User: The target is an HPt domain-containing protein from unclassified Oxalobacteraceae.

Target sequence: MSEHSYCAIDPHFLLQTAGDDLELFRELSAMFVTLAGPVHARLELAMQNGDSKATHFESHSLKGSTSLVGARGLSALLGEIEAHARRERNDLILPCLPELNRLFALVLDEVNFSLEHFDGQSGAGEMPDTPQ

Starting minibinder: SPEEKKEEAEIRELLKEFLREFKKAAASDDDAEVQAAADSLQENIVELRANGLPLAQPVAEQFKMMRDYLLQILKDRAAQ

Backbone model:
């Protein structure tokens, strides 16, 4: 029931990392927002340019960030991109870009939502579509 | 265990300390301060990755992201 609030991230995983300290949880979540955007932008450009080395580097880096916030679906996709880049399979890399961008946007939206609404309780806050 | 919980608390305190130092370094216009913070993060990444507690790995990844961000700042400043 309560898990409908977060589909793309796992805020309980990050809270466990923070030792149930909600202030630390919020700092780490805010840090994700600061750190992940530039990496995603460089990754997108590298994928579009067929730059396997940069794609490998940036996908590995972004995977660290997404793993921290418990974005398991996005982290798995980044692992696939990283593997394709390591094998220089640019033909397999570029088709991943639409789903990468979709999942990244969703993860970012849910991290921002968690900064406003997550208090450590199951079902804390609904997704942003609850106004009357 | 009590011993593991105490060590985990120490790792979380280290994380809080480096979050504060990261914010200060990221706002600094002194390249030496930025580089020093990145070096200190790197030293702690090595120690955390040798630590056997499961908590140590996510914290090492957080430090890596912070270090890489600071190094990117320096790279961008050098390109100007």
């Amino acid at each position: 029931m309560s898990e409908h609030s977060y589909c793309a991230i796992d805020p309980h995983f990050l809270l466990q990392t923070a030792g149930d300290d909600l202030e630390l949880f919020r700092e780490l979540s805010a840090m994700f927002v600061t750190l992940a955007g530039p990496v995603h932008a460089r990754l997108e450009l590298a994928m579009q340019n067929g730059d396997s080395k940069a794609t490998h580097f940036e996908s590995h880096s972004l995977k660290g960030s997404t793993s921290l916030v418990g974005a398991r679906g996005l982290s798995a996709l980044l692992g696939e991109i990283e593997a394709h880049a390591r094998r220089e399979r640019n033909d397999l890399i570029l088709p991943c870009l639409p789903e990468l961008n979709r999942l990244f946007a969703l993860v970012l939206d849910e991290v921002n939502f968690s900064l406003e609404h997550f208090d450590g309780q199951s079902g804390a806050g609904e997704m942003p579509d609850t106004p009357q | 265990s009590p011993e593991e919980k105490k060590e985990e608390a120490e790792i979380r305190e280290l994380l809080k300390e480096f979050l504060r130092e990261f914010k200060k370094a990221a706002a600094s216009d002194d390249d030496a301060e930025v580089q020093a913070a990145a070096d200190s993060l790197q030293e702690n990444i090595v120690e955390l990755r040798a630590n056997g507690l499961p908590l140590a790995q996510p914290v090492a990844e957080q430090f890596k992201m912070m270090r890489d961000y600071l190094l990117q700042i320096l790279k961008d400043r050098a390109a100007q």

All structures and effects on binding discussed here come from computer predictions, not measurements.

What does the binder change A9K do?

Expert: A9K is predicted to be tolerated. Position 9, in the binder's first helix, makes no steady target contact as either alanine or lysine, so the added charge seems to have no partner. The starting design remains the baseline.

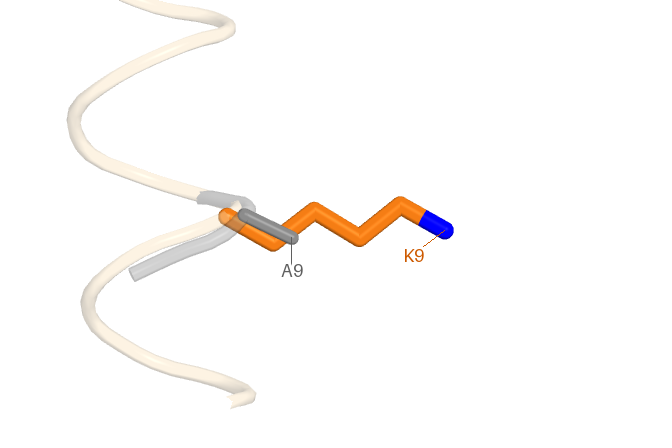
A9K, with no target residue near enough to draw; close-ups show the old side chain in gray, the new in orange and target residues in blue. Only one of the repeated predictions is pictured each time, with dashes for its possible hydrogen bonds; a bond that most other predictions lack is treated as absent in the text.

User: What about F22Y together with L55F?

Expert: This candidate is expected to be a weaker binder. In the first helix, Y22 rests on target M31 and L35 as F22 does, and in the third, F55 keeps the leucine's contact with target T17. Binder M66 also reaches target M31. These contacts don't explain the decline, and the pair is dropped.

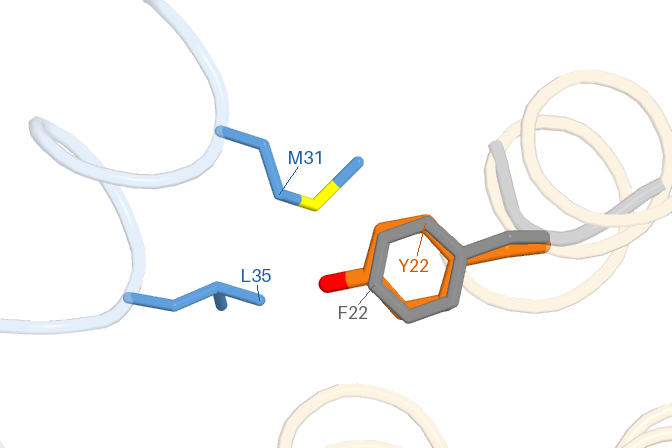
F22Y with target M31 and L35.

User: And L55F alone?

Expert: Predicted affinity decreases. Both side chains lie against target T17, so perhaps the larger, stiffer ring fits there less comfortably. This change could account for the previous result, leaving the effect of F22Y unknown. L55 stays.

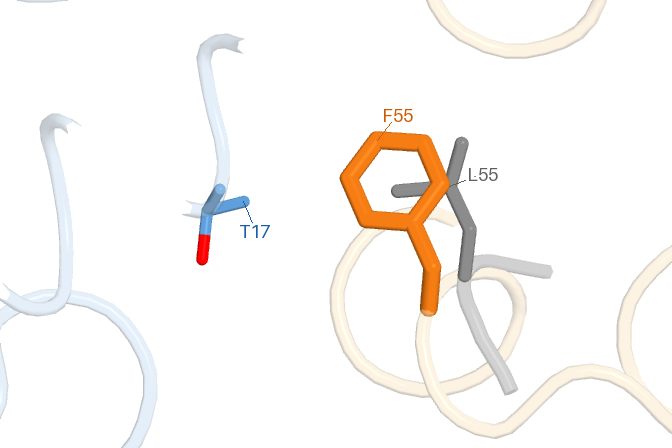
L55F beside target T17.

User: How does F22L fare?

Expert: It is predicted to be severely damaging. F22 covers target M31 and L35, whereas leucine only grazes M31. Both residues are hydrophobic, so the likely problem is reach: the smaller side chain cannot span this nonpolar patch. The baseline keeps F22.

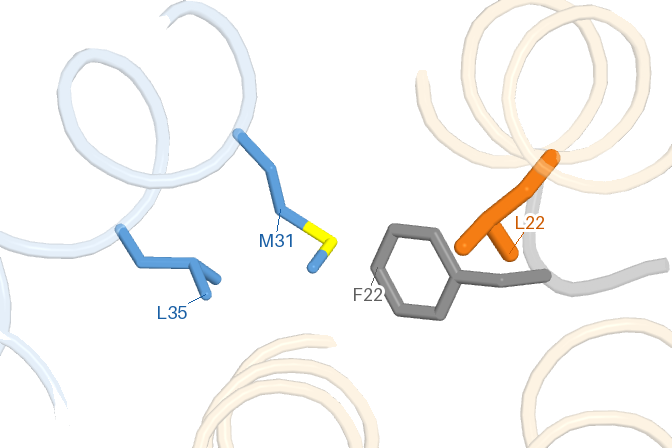
F22L with target M31 and L35.

User: What happens with L55P?

Expert: Predicted affinity is about the same. Proline makes only a faint contact with target T17, but binder P58 now settles against that residue and may compensate. Position 55 seems to accept this smaller side chain more readily than a bulky ring. The baseline is unchanged.

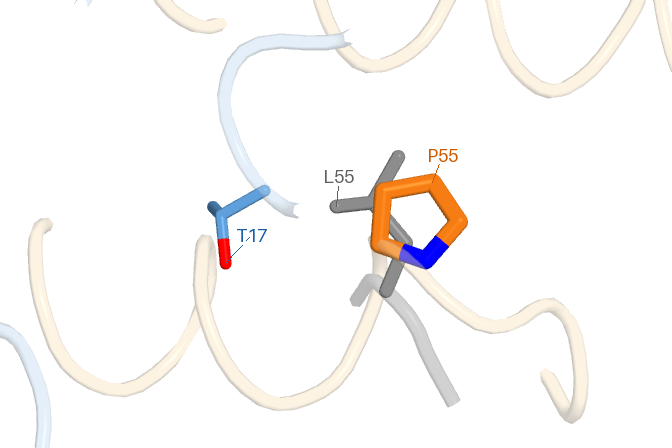
L55P beside target T17.

User: What do E7K and P58I do together?

Expert: The pair is predicted to strengthen binding and becomes the baseline. Position 7, in the first helix, has no steady target contact before or after. In the third helix, I58 only brushes target T17 and L68, much like the proline. Elsewhere, binder K64 gains a hydrogen bond to target S61, and binder R12 meets target L24 while losing its hydrogen bond to the backbone of target Q16. Replacing proline may regularize the helix, but the contacts give no clear explanation, and neither change can be credited alone.

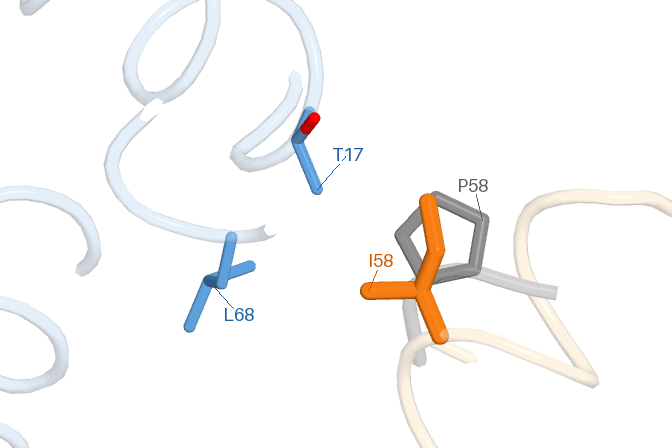
P58I with target T17 and L68.

User: How about L19E with Q62M?

Expert: Predicted affinity decreases sharply, so the baseline stays. L19, in the first helix, sits on target L28 and M31. Glutamate keeps only M31 and brings a negative charge near target E27, which probably repels it. In the third helix, Q62 hydrogen-bonds to the backbone of target G64 and touches L68. Methionine gives up that bond but adds target L28 and M31. Binder R12 also loses its hold on target T17 and A18. The charge clash is a plausible cause, though it isn't isolated.

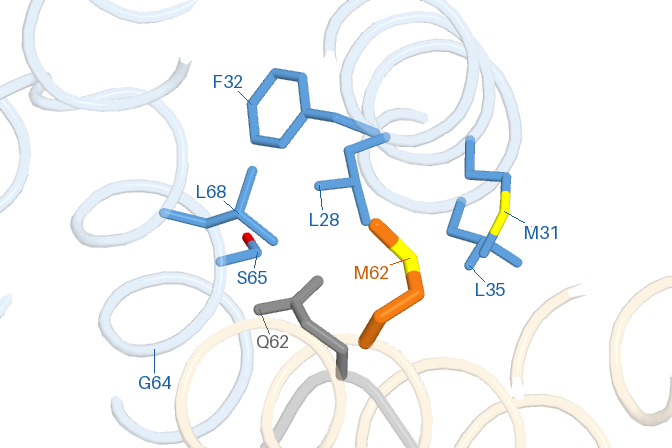
Q62M among target L28, M31, F32, L35, G64, S65 and L68.

User: And L19Y with M66L?

Expert: This candidate is expected to be a much weaker binder and is set aside. Y19 keeps target M31 but leaves L28, while L66, in the third helix, adds target L35 to the methionine's contact with M31. Binder F22 loses M31, suggesting that the new side chains disturb the packing around it. Two other contacts also disappear: binder K64 with target S61, and binder Y69 with target T34. Either change could be responsible.

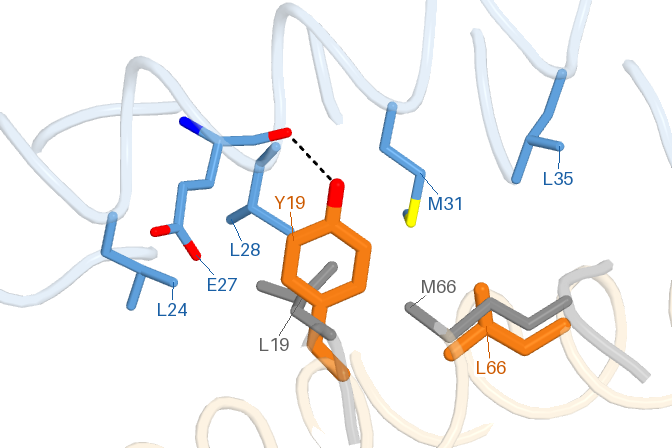
L19Y and M66L with target L24, E27, L28, M31 and L35.

User: What is the result of L19K with E61N?

Expert: Together they are predicted to weaken binding greatly, and neither is kept. K19 forms a salt bridge with target E27 and retains M31, but leaves L28. Binder position 61 stays marginal, shifting from a light touch on target H60 to one on G64. Binder L15, Q62 and K64 lose contacts with target L24, L68 and S61, respectively. The salt bridge evidently doesn't offset whatever the pair costs.

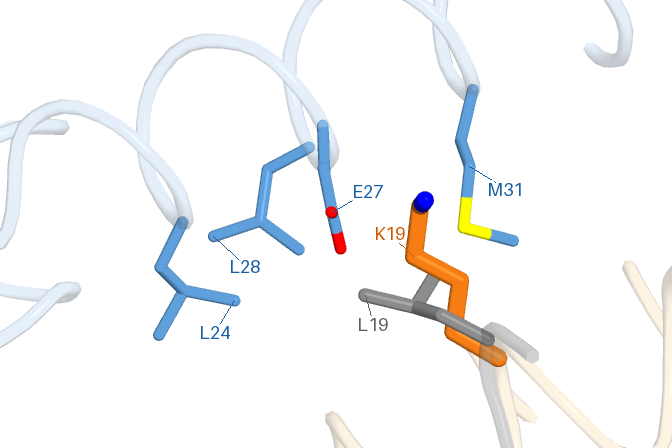
L19K with target L24, E27, L28 and M31.

User: What about R12W plus Q62F?

Expert: The combination is predicted to be strongly damaging. In the first helix, R12 hydrogen-bonds to the backbone of target T17 and lies along A18, G19 and L24. Tryptophan keeps the bond and trades G19 for packing on T17 and L28. F62 loses the glutamine's bond to target G64 but touches L28, M31 and S65 as well as L68. More contacts therefore need not mean a better design. They don't explain this loss or show which change causes it, and the baseline stands.

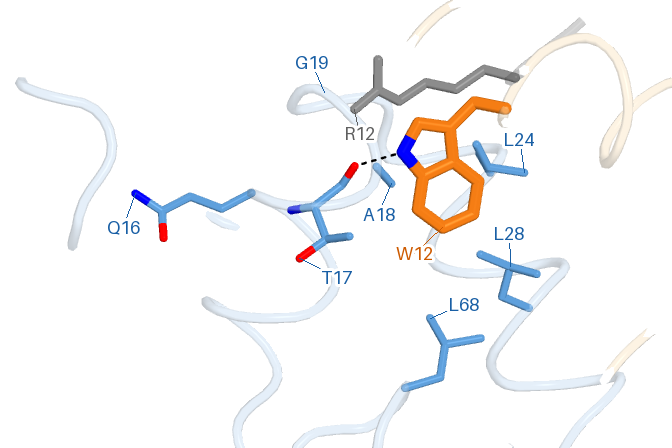
R12W with target Q16, T17, A18, G19, L24, L28 and L68.

User: How do K64I and Y69V fare together?

Expert: Predicted affinity decreases steeply. Both changes strip contacts from the third helix. K64 lies on target F57 and hydrogen-bonds to S61, while isoleucine has no steady partner. Y69 covers target T34 and L35, while valine scarcely reaches L35. The shorter side chains probably leave this surface uncovered, though their shares can't be separated. Both are discarded.

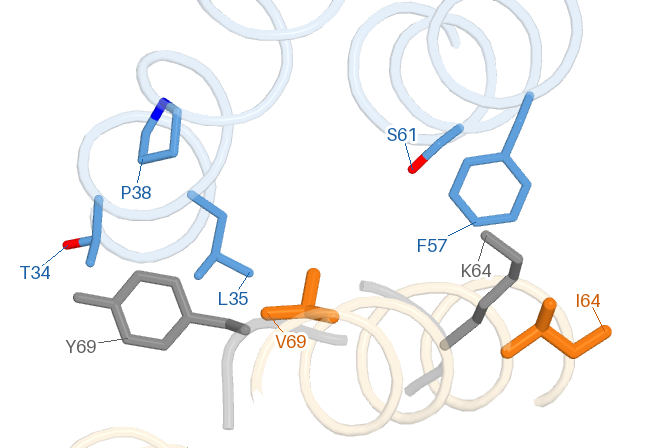
Y69V and K64I with target T34, L35, P38, F57 and S61.

User: What does L19I do?

Expert: L19I is predicted to be tolerated, and the baseline keeps leucine. Isoleucine holds on to target M31 and exchanges L28 for E27. Losing L28 is therefore unlikely by itself to explain the earlier results at this position. A medium-sized aliphatic residue seems to suit it, although the charged and aromatic alternatives all come with a second change.

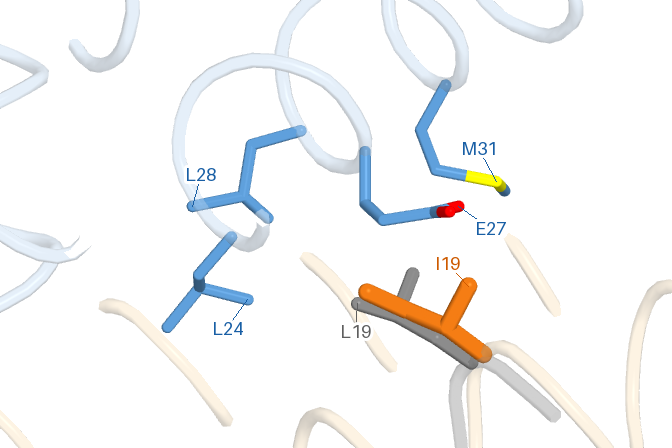
L19I with target L24, E27, L28 and M31.

User: And R12F with F22D?

Expert: This candidate is expected to be a far weaker binder and is dropped. The prediction gives no reliable bound arrangement, so new contacts can't be described. Phenylalanine lacks the hydrogen-bonding groups R12 offers near target T17, and aspartate puts a short, charged side chain where F22 covers target M31 and L35. Either could be costly.

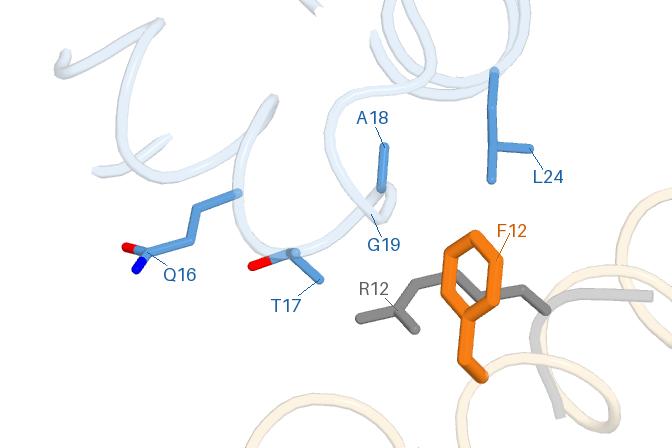
R12F with target Q16, T17, A18, G19 and L24.

User: What happens with Q62W?

Expert: Q62W is predicted to be advantageous and joins the baseline. Where glutamine bonds to the backbone of target G64 and touches L68, tryptophan nestles among target L14, L28, M31, F32, L35 and L68. Its broad ring probably fills this hydrophobic pocket well enough to outweigh the lost bond. Binder R12 regains its bond to target Q16, and binder K23 and L55 meet target M31 and T17, respectively. Binder contacts from R12 and L15 to target L24 and from K64 to target S61 disappear, so these seem dispensable here.

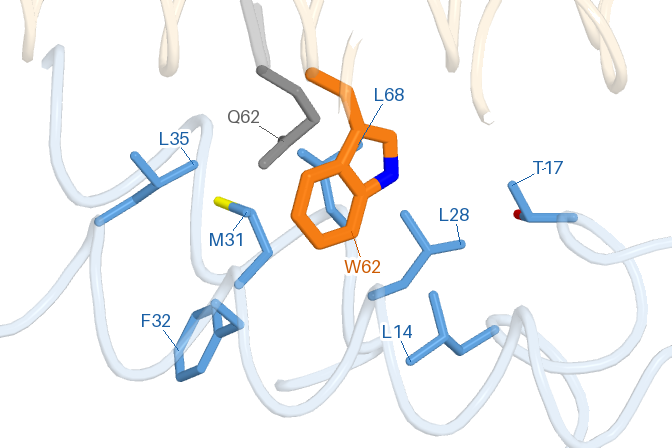
Q62W among target L14, T17, L28, M31, F32, L35 and L68.

User: How about R12S?

Expert: R12S is predicted to weaken binding. Arginine hydrogen-bonds to the backbone of target Q16 and T17 and stretches over A18 and G19, where a helix runs into a loop. Serine, apparently too short for this, only skims T17. Other contacts shift, including a salt bridge from binder K23 to target E27, without making up the difference. R12 stays.

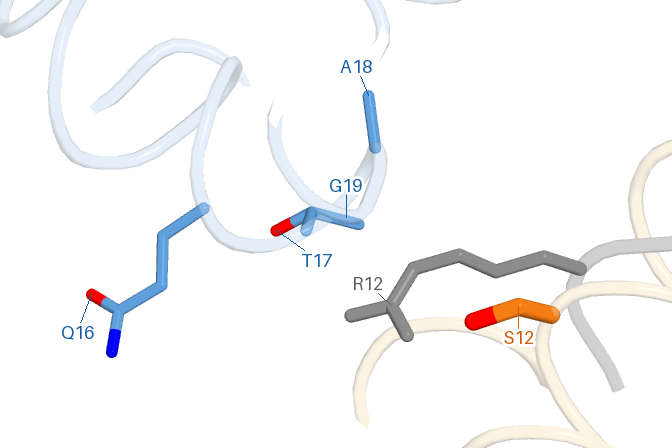
R12S with target Q16, T17, A18 and G19.

User: What is the effect of Q72D?

Expert: Predicted affinity hardly changes. Q72, in the third helix, rests against target R42, and aspartate turns that contact into a salt bridge. Water may compete with the charged pair, and binder W62 and Y69 lose target L35 and T34, respectively, which could cancel any gain. The baseline keeps Q72.

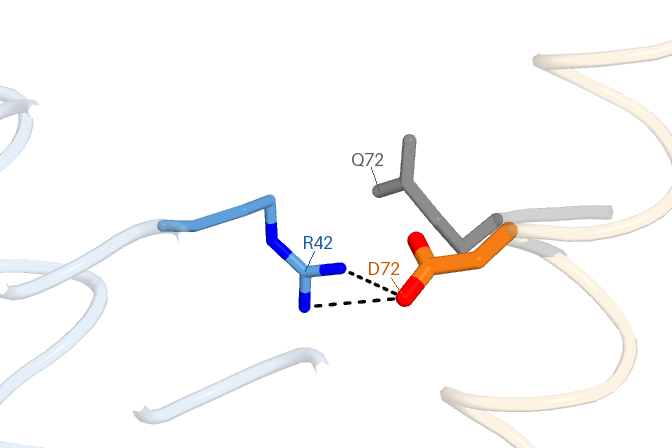
Q72D beside target R42.

User: And W62F?

Expert: Predicted affinity decreases greatly, so W62 stays. Phenylalanine still touches target L14, L28, M31 and L68 but no longer reaches F32 or L35. Binder I58 also loses target T17, among other shifts, while binder M65 and M66 pick up target F32 and M31, respectively. The pocket seems to need tryptophan's size and shape, beyond just an aromatic ring. Phenylalanine here may also contribute to the earlier result with R12W.

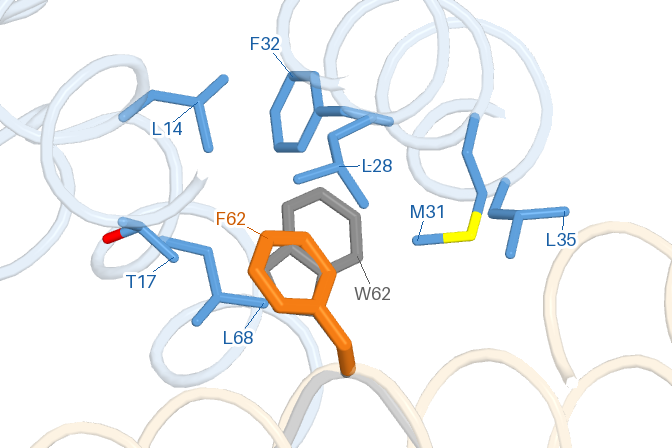
W62F among target L14, T17, L28, M31, F32, L35 and L68.

User: What does K23H do?

Expert: K23H is predicted to be tolerated. K23, in the first helix, leans on target M31, which histidine only just reaches. Binder W62 and Y69 again lose target L35 and T34 at little apparent cost, so none of these individual contacts seems essential. The baseline is unchanged.

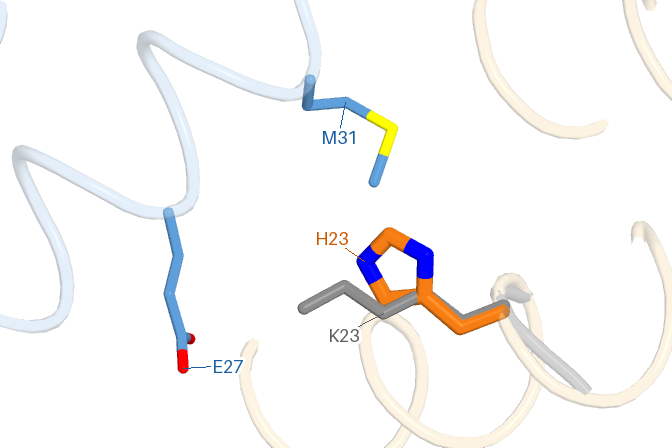
K23H with target E27 and M31.

User: Which design is best overall, and what does this target want from a binder?

Expert: The best design carries E7K, P58I and Q62W, and is expected to be a much stronger binder than the starting design, with a confidently predicted interface.

Final sequence: SPEEKKKEAEIRELLKEFLREFKKAAASDDDAEVQAAADSLQENIVELRANGLPLAQIVAEWFKMMRDYLLQILKDRAAQ

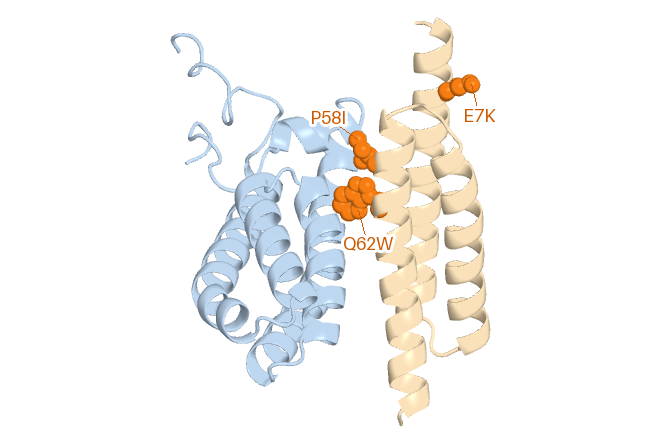
The whole final complex, with the target in pale blue, the binder in pale orange and side chains that differ from the start as orange spheres.

The predictions favor a hydrophobic center formed by the binder's first and third helices. The clearest preferences are tryptophan at 62, filling the pocket of target L14, L28, M31, F32, L35 and L68, and a ring such as phenylalanine at 22, spanning target M31 and L35. Leucine or isoleucine suits position 19, beside target M31. At the edge, arginine at 12 supplies the reach to bond with the backbone of target Q16 and T17.

With less certainty, because the evidence comes from paired changes, the predictions favor keeping binder Y69 over target T34, L35 and P38, along with K64, K7 and I58, the last now resting on target F13 and T17. Binder positions 9, 23 and 72 accept the substitutions tried.

The predictions argue against shrinking binder residues 12, 22 or 62, and against phenylalanine at 55. Charged or bulky residues at 19 are also suspect. Added salt bridges to target E27 or R42 bring no overall predicted gain in these candidates, so filling the nonpolar pocket and keeping the backbone hydrogen bonds beside it appear to matter more.